# Mutating a minibinder against a urease accessory protein

The target is a urease accessory protein from Morganellaceae.

Target sequence: MVTQENIFFPDAQVCLTTHIHLASSAKFIGWEMQCFGRPVLNEWFETGKVKGRLNFYVDERLILTESMRVEGLQKQAAAMREFPMFGSLYIYPATDALKEIIQHHLEKVNPLVEYGLTDVDGILVLRVLGTQTEPMMACFAQVWQIVRQHWLGYCPEPPRIWAT

Starting minibinder: GSRRVTVRVGRDSAEARVETDRFTLDASVRAETRDGEVIFFVHEDLRLKSGIRIEIDEIVRIPEENVTEENRARILLDFLSFPLL

Predicted complex (target, then binder):
Amino acid sequence: MVTQENIFFPDAQVCLTTHIHLASSAKFIGWEMQCFGRPVLNEWFETGKVKGRLNFYVDERLILTESMRVEGLQKQAAAMREFPMFGSLYIYPATDALKEIIQHHLEKVNPLVEYGLTDVDGILVLRVLGTQTEPMMACFAQVWQIVRQHWLGYCPEPPRIWAT
Amino acid sequence: GSRRVTVRVGRDSAEARVETDRFTLDASVRAETRDGEVIFFVHEDLRLKSGIRIEIDEIVRIPEENVTEENRARILLDFLSFPLL
């Protein structure tokens, strides 16, 4: 399991490229979370830019490439300190069974999170939008447990590594 | 588990290596000052024992006035903070 949380400084310009190389026999789950500004410090992503690219390779063949571009966000409401946040969780290999199990779970547990789940060329992609890091991290940790249980046949301990 | 960590920090660069029985992570950052900005070039290379390999390249431009002598080392080390497994 591999995780990354990016927190962007105000006025920063960021170009980020990630390459993930898998063997066709590999099982992979990992996620990225983008946090625009630091709400605890009353920071806003008003003038910065982020360009991102994520590339997945299976047996050295590029099977998924995605790009992201975010430019300065206008202030939302004067009283609000929460920033739009989004995350993507990737699972290889995608299967219909795993997709259904994850969809069933998500329908039951997290009304604070907008999500979409898609199979893209054998990679299952969960995208989440929210305003708070904690519910989104909990969503990803729960999906991670479901996927690991599905692959292993028992329930692993929830990951706390990126939180501690 | 056993974990080996090596960290090296200079004024304009930093490197870290983390080795465990589950993965090896190499990370580096270097900084250049140009046209009123400090430009950080970050590279991370994560190799899992399973054979999975993750490479990350990041370029971050921060206005020079936001990078002081007091915070420079912290900023370099913050770029070496990695995803945990």
């Amino acid at each position: 399991m591999v995780t990354q949380e990016n927190i962007f400084f105000p006025d920063a310009q960021v170009c980020l490229t990630t390459h993930i190389h898998l063997a066709s026999s590999a099982k992979f789950i990992g996620w990225e979370m983008q946090c625009f500004g630091r709400p605890v410090l009353n920071e806003w992503f008003e003038t910065g830019k982020v360009k991102g690219r994520l590339n997945f390779y299976v047996d050295e063949r590029l099977i998924l490439t995605e790009s992201m571009r975010v430019e300065g966000l206008q202030k939302q409401a004067a009283a609000m300190r929460e920033f739009p946040m989004f995350g993507s969780l990737y699972i290889y290999p995608a299967t219909d069974a795993l997709k259904e199990i994850i969809q069933h779970h998500l329908e039951k547990v997290n009304p604070l999170v907008e999500y979409g789940l898609t199979d893209v060329d054998g990679i299952l992609v969960l995208r989440v939008l929210g305003t708070q890091t904690e519910p989104m991290m909990a969503c990803f940790a729960q999906v991670w447990q479901i996927v690991r249980q599905h692959w292993l046949g028992y329930c692993p301990e929830p990951p706390r590594i990126w939180a501690t | 588990g056993s974990r080996r960590v090596t960290v090296r920090v200079g004024r304009d660069s930093a490197e870290a290596r983390v080795e465990t029985d589950r993965f090896t992570l190499d990370a580096s950052v270097r900084a250049e000052t140009r046209d009123g900005e400090v430009i950080f070039f970050v590279h991370e290379d994560l190799r899992l024992k399973s054979g999975i390999r993750i490479e990350i390249d990041e370029i971050v431009r921060i206005p020079e006035e936001n990078v002081t002598e007091e915070n420079r080392a912290r900023i370099l080390l913050d770029f070496l903070s990695f995803p945990l497994l």

All structures and binding outcomes described here are computed predictions, not measurements.

## P83Q

For the P83Q variant, predicted affinity holds steady relative to the starting design, our template. Pro83, in the binder's helix, rests against target Thr3 and Gln4, whereas glutamine only grazes them. Binder Leu85 also loses touch with target Val2. These contacts near the target's N-terminus appear to contribute little, and the template stays as it is.

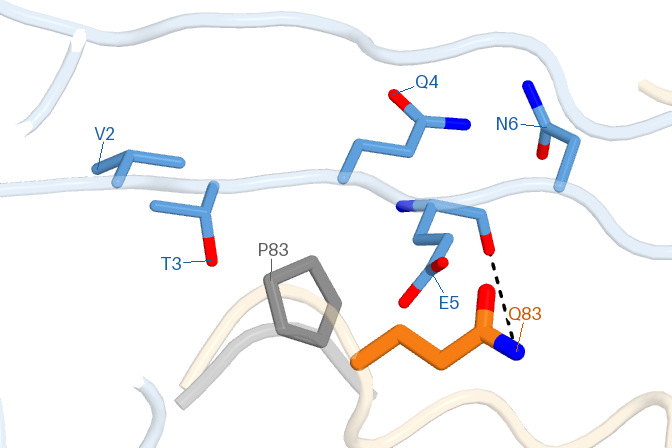
P83Q, with the old side chain in gray, the new one in orange, and target residues, including Thr3 and Gln4, in blue. Throughout, dashed lines are the polar contacts of just the one model drawn; a bond that most other predictions lack is treated as absent in the text.

## I54L and E55Y

Modelling I54L with E55Y suggests poorer binding. Both positions lie in binder strand 5, which pairs with a target strand through backbone hydrogen bonds. Ile54 touches target Val2 and Ile20, while leucine touches Thr18 and Ile20. Tyr55 keeps glutamate's backbone bond to target His19 and also leans on His21, which loses its contact with the side chain of binder Arg53. Either mutation could be responsible, and neither is kept.

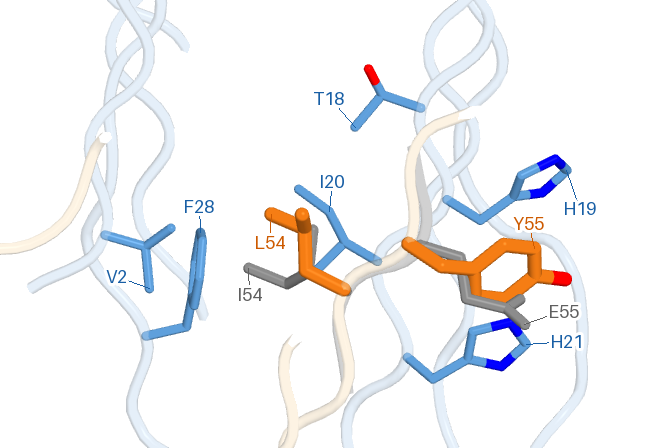
I54L and E55Y, with target residues including Thr18, His19, Ile20 and His21.

## R53A

R53A yields a binder predicted to grip the target just as firmly as the template does. Alanine gives up arginine's side-chain contact with target His21 but preserves the backbone hydrogen bond to it. At this strand 5 position, the backbone seems to matter more than the side chain. The template keeps Arg53.

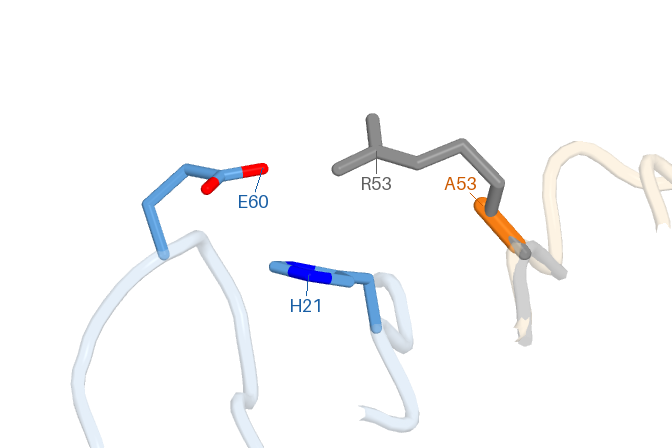
R53A, with target His21 and Glu60.

## E55L and E58F

With E55L and E58F, the modelled grip is looser than before. In the template, Glu55 pairs with target His19, and Glu58 lies against target Val14 and Leu16. The variant docks differently: Leu55 makes a backbone bond to target Arg69, and Phe58 meets target Leu64, Glu66 and Val120. Replacing two charges with hydrophobic groups may make the strand less selective about where it settles. Both mutations are dropped.

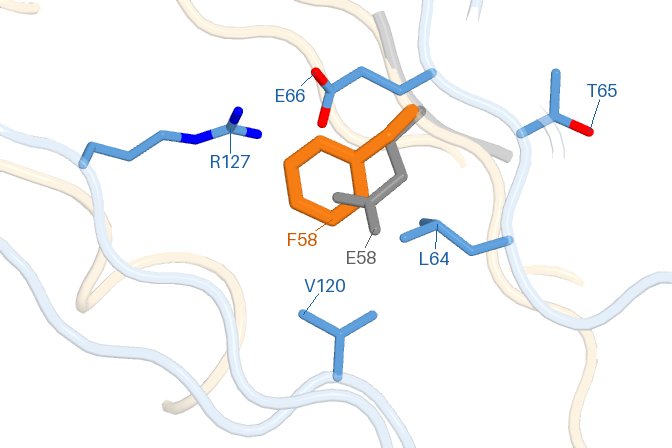
E58F, with the old binder overlaid on the new pose, beside target residues including Leu64, Glu66 and Val120.

## E55Q and L84N

For the variant carrying E55Q and L84N, computed affinity is about the same. Gln55, similar in shape to glutamate, retains the contacts with target His19 and adds a hydrogen bond to His21. In the binder's helix, Asn84 trades leucine's contact with target Ile161 for a backbone bond to Thr3. New hydrogen bonds need not bring a net gain, and the template is unchanged.

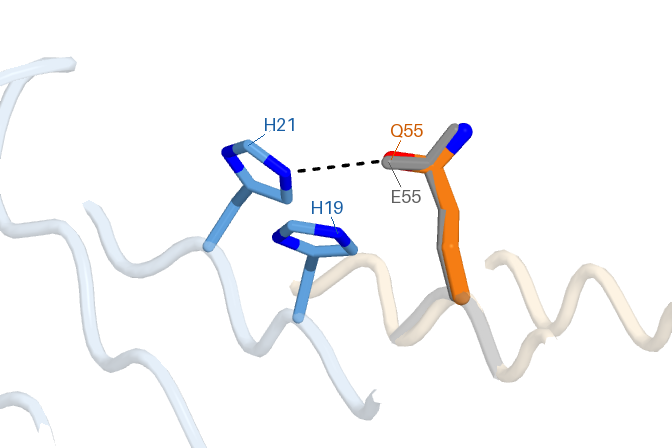
E55Q, with target His19 and His21.

## I59T

Modelling I59T suggests unchanged binding. Isoleucine and threonine make the same backbone hydrogen bond to target Cys15, although binder Leu85 again parts from target Val2. Both side chains are beta-branched and suit a strand, which may explain the tolerance. The template retains Ile59.

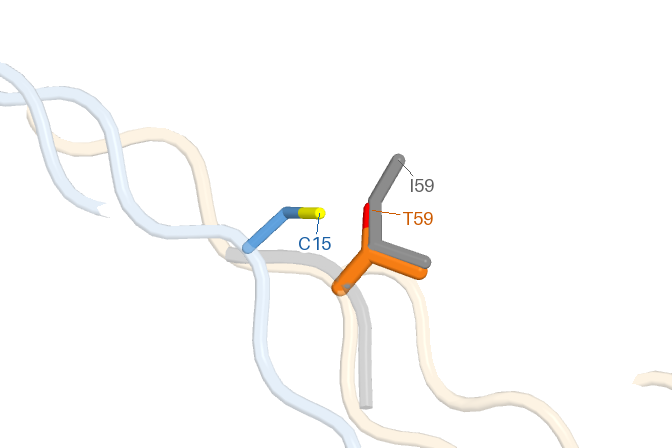
I59T, with target Cys15.

## L48D and P83I

Together, L48D and P83I yield a binder expected to grip more firmly than the template. Leu48, in binder strand 4, only brushes target Val2, and Pro83 lies against target Thr3 and Gln4, but neither replacement makes a lasting target contact. Instead, the binder shifts. Its Gly51 gains a backbone hydrogen bond to target Ala23, while its Arg53 side chain leaves target His21.

The benefit may come from the longer strand pairing, though neither mutation can be credited alone. This variant becomes the template.

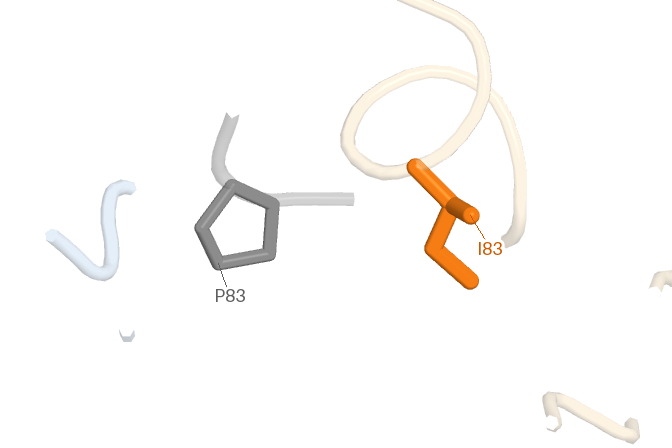
P83I, with the old binder overlaid on the new pose and no target residue near enough to show.

## E58R

The E58R variant's predicted grip is looser than the new template's. Glu58 lies across target Val14 and Leu16, whereas arginine keeps Leu16, leaves Val14 and hydrogen-bonds to target Asn6. Elsewhere, binder Phe79 loses target Phe9, and binder Arg3 comes close to target Arg160. Lost packing and repulsion between positive charges plausibly outweigh the new bond, and Glu58 stays.

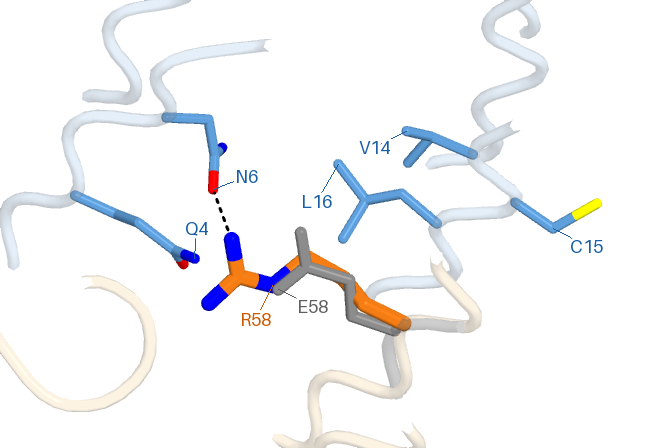
E58R, with target residues including Asn6, Val14 and Leu16.

## N66R

For the N66R variant, predicted affinity improves. Asn66, in a binder loop, scarcely reaches target Pro10 and Asp11. The longer, positively charged arginine lies against target Phe9 and Asp11 and forms a salt bridge with the aspartate. As the binder adjusts its position, its Ile62 meets target Ala12 and its Phe79 leaves target Phe9.

The salt bridge probably helps enough to offset Arg66's proximity to another positive charge, target Arg38. N66R joins the template.

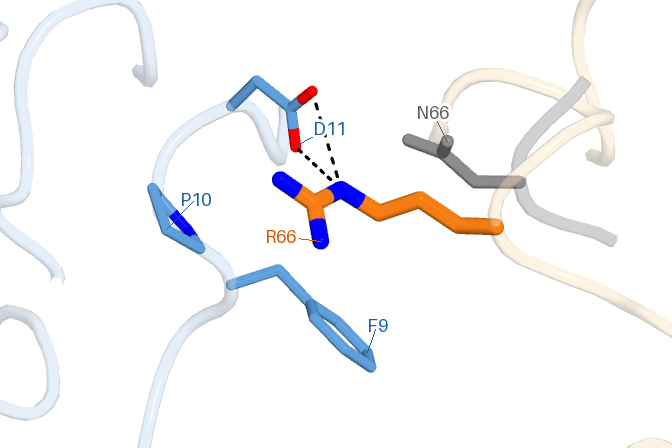
N66R, with target Phe9, Pro10 and Asp11.

## L25F

Evaluating L25F suggests no change in predicted binding. Neither leucine nor phenylalanine at this position in binder strand 3 makes sustained contact with the target, so the larger ring apparently has nothing to add. The mutation is left out.

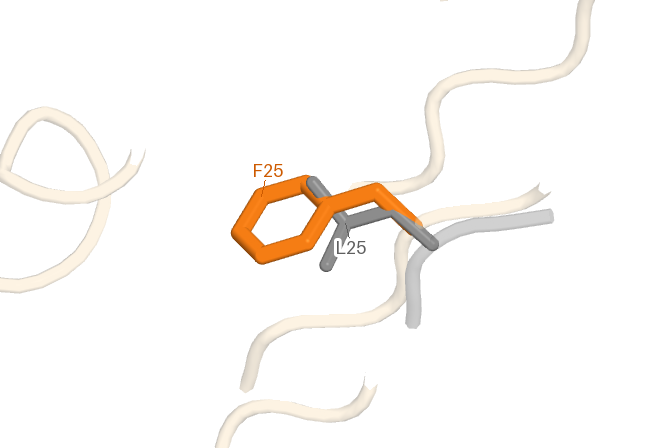
L25F, with no target residue near enough to show.

## L85N

L85N yields a binder predicted to hold the target more firmly than the template does. Leu85, the binder's last residue, touches target Met1, while asparagine has no stable partner. Binder Arg66 also loses its contact with target Phe9. These losses do not explain the gain, though a polar residue may simply suit an exposed chain end. L85N is carried forward.

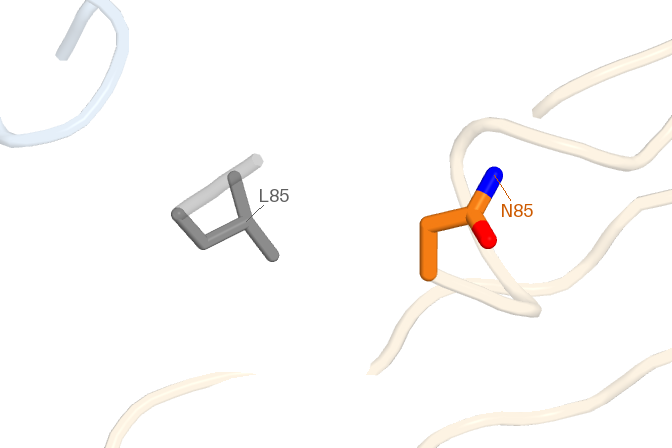
L85N, with the old binder overlaid on the new pose and no target residue within drawing range.

## I52V and L84H

With I52V and L84H, the modelled grip is no tighter or looser than before. In strand 5, valine nestles against target Leu22 and Phe28 as isoleucine does, so a slightly smaller hydrophobic group seems sufficient. His84 skims target Ile161, where Leu84 now has no persistent contact, and binder Ile54 picks up target Val2. Neither mutation enters the template.

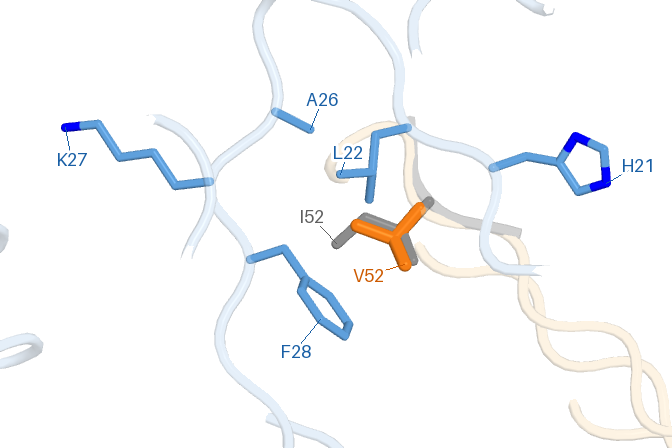
I52V, with target residues including Leu22 and Phe28.

## L46A and V60I

For the variant combining L46A and V60I, computed affinity declines. Binder position 46, in strand 4, has no regular target contact before or after, and Ile60 touches target Val14 just as Val60 does. The binder moves, bringing its Ile54 against target Val2. Alanine might weaken the binder's own core, or isoleucine might crowd the interface, but the contacts do not settle the cause. Both mutations are discarded.

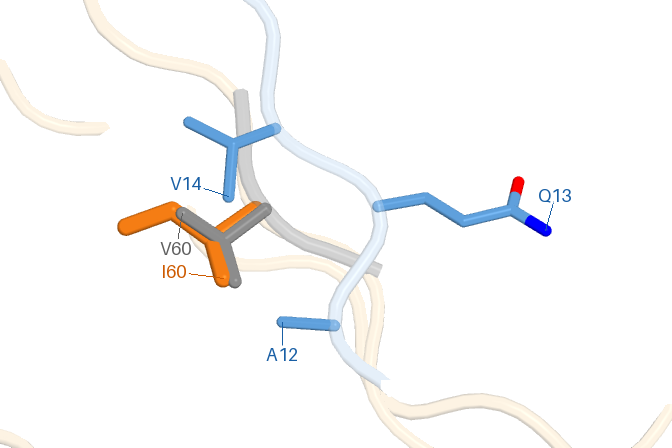
V60I, with target Ala12, Gln13 and Val14.

## E55P and E58M

Modelling E55P with E58M suggests far poorer binding. Met58 preserves glutamate's contacts with target Val14 and Leu16. Pro55 still has a backbone bond to target His19 and rests against His19 and His21, but Glu55's hydrogen bond to His21 is gone. The binder shifts and its Gly51 loses the backbone bond to target Ala23. New contacts, from binder Leu46 and Ile54 to target Val2 and from Ile54 to target Phe28, do not compensate.

Proline lacks a backbone NH and tends to distort strands, making it the likelier cause, although it is not tested alone. The template stands.

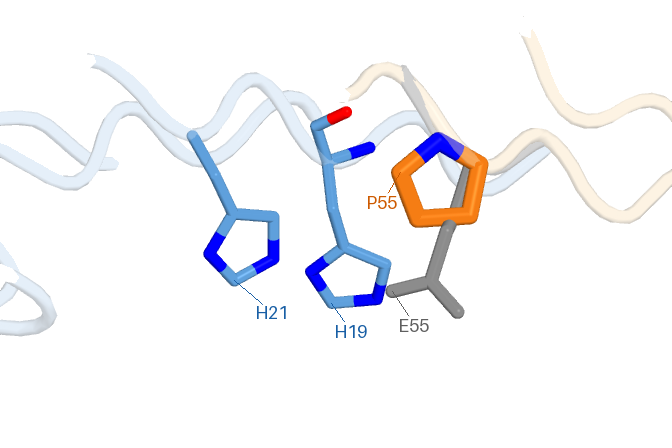
E55P, with target His19 and His21.

## I52T

I52T yields a binder expected to grip less firmly than the template. Threonine still reaches target Leu22 and Phe28, but brings a hydroxyl group to this nonpolar patch. The binder shifts, losing the hydrogen bonds from its Gly51 to target Ala23 and from its Glu55 to target His21, while its Ile54 gains target Val2 and Phe28. Since the similarly sized valine is tolerated alongside L84H, polarity is the probable problem. Ile52 stays.

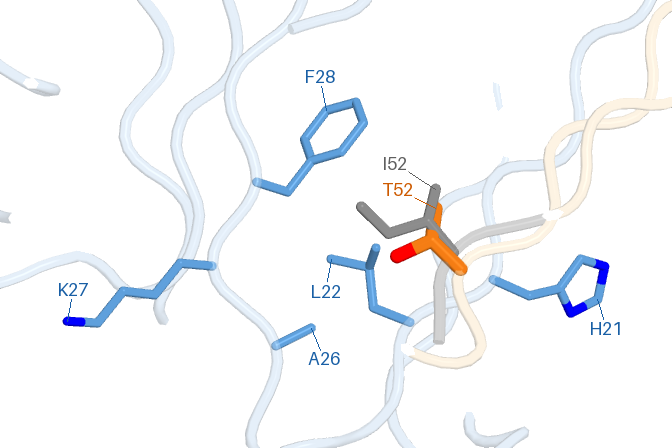
I52T, with target residues including His21, Leu22 and Phe28.

## The final design: L48D, N66R, P83I and L85N

The best design carries these four mutations. It is predicted to bind far better than the starting minibinder, and its interface is modelled with confidence.

Final sequence: GSRRVTVRVGRDSAEARVETDRFTLDASVRAETRDGEVIFFVHEDLRDKSGIRIEIDEIVRIPEERVTEENRARILLDFLSFILN

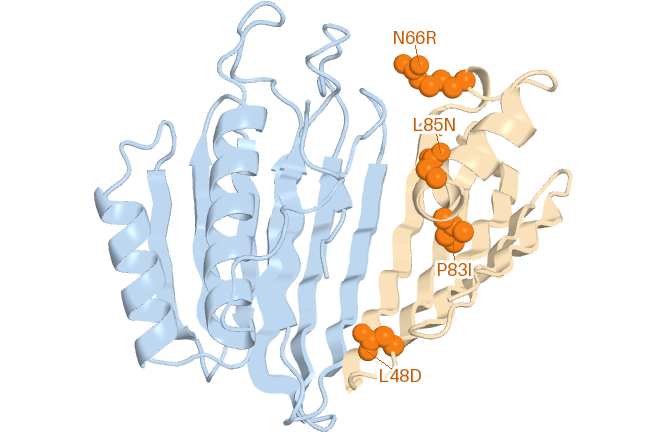
The final complex, with the target in pale blue, the binder in pale orange and the mutated side chains as orange spheres.

## What this target wants from a binder

The predictions favor a binder strand running along target Gln13 to Ala23, secured by backbone hydrogen bonds from binder positions 51, 53, 55, 57, 59 and 61. Some of these side chains can vary, as alanine at 53 and threonine at 59 show.

The intervening binder residues supply the packing. Position 52 prefers a hydrophobic group against target Leu22 and Phe28. Binder Ile54, Ile56 and Val60 meet target Ile20, Thr18 and Val14 respectively, and binder Ile62 covers target Phe9 and Ala12. Glutamate is the best residue tried at 58, while glutamate or glutamine at 55 can hydrogen-bond to target His21.

All the retained mutations lie outside this strand. The models favor arginine at 66 to pair with target Asp11, a polar asparagine at 85, and Asp48 together with Ile83, while close contact with the target's N-terminus seems dispensable. They disfavor threonine at 52 and arginine at 58. On the weaker evidence of paired mutations, they also argue against trimming Leu46 while enlarging Val60, and against tyrosine, leucine or especially proline at 55.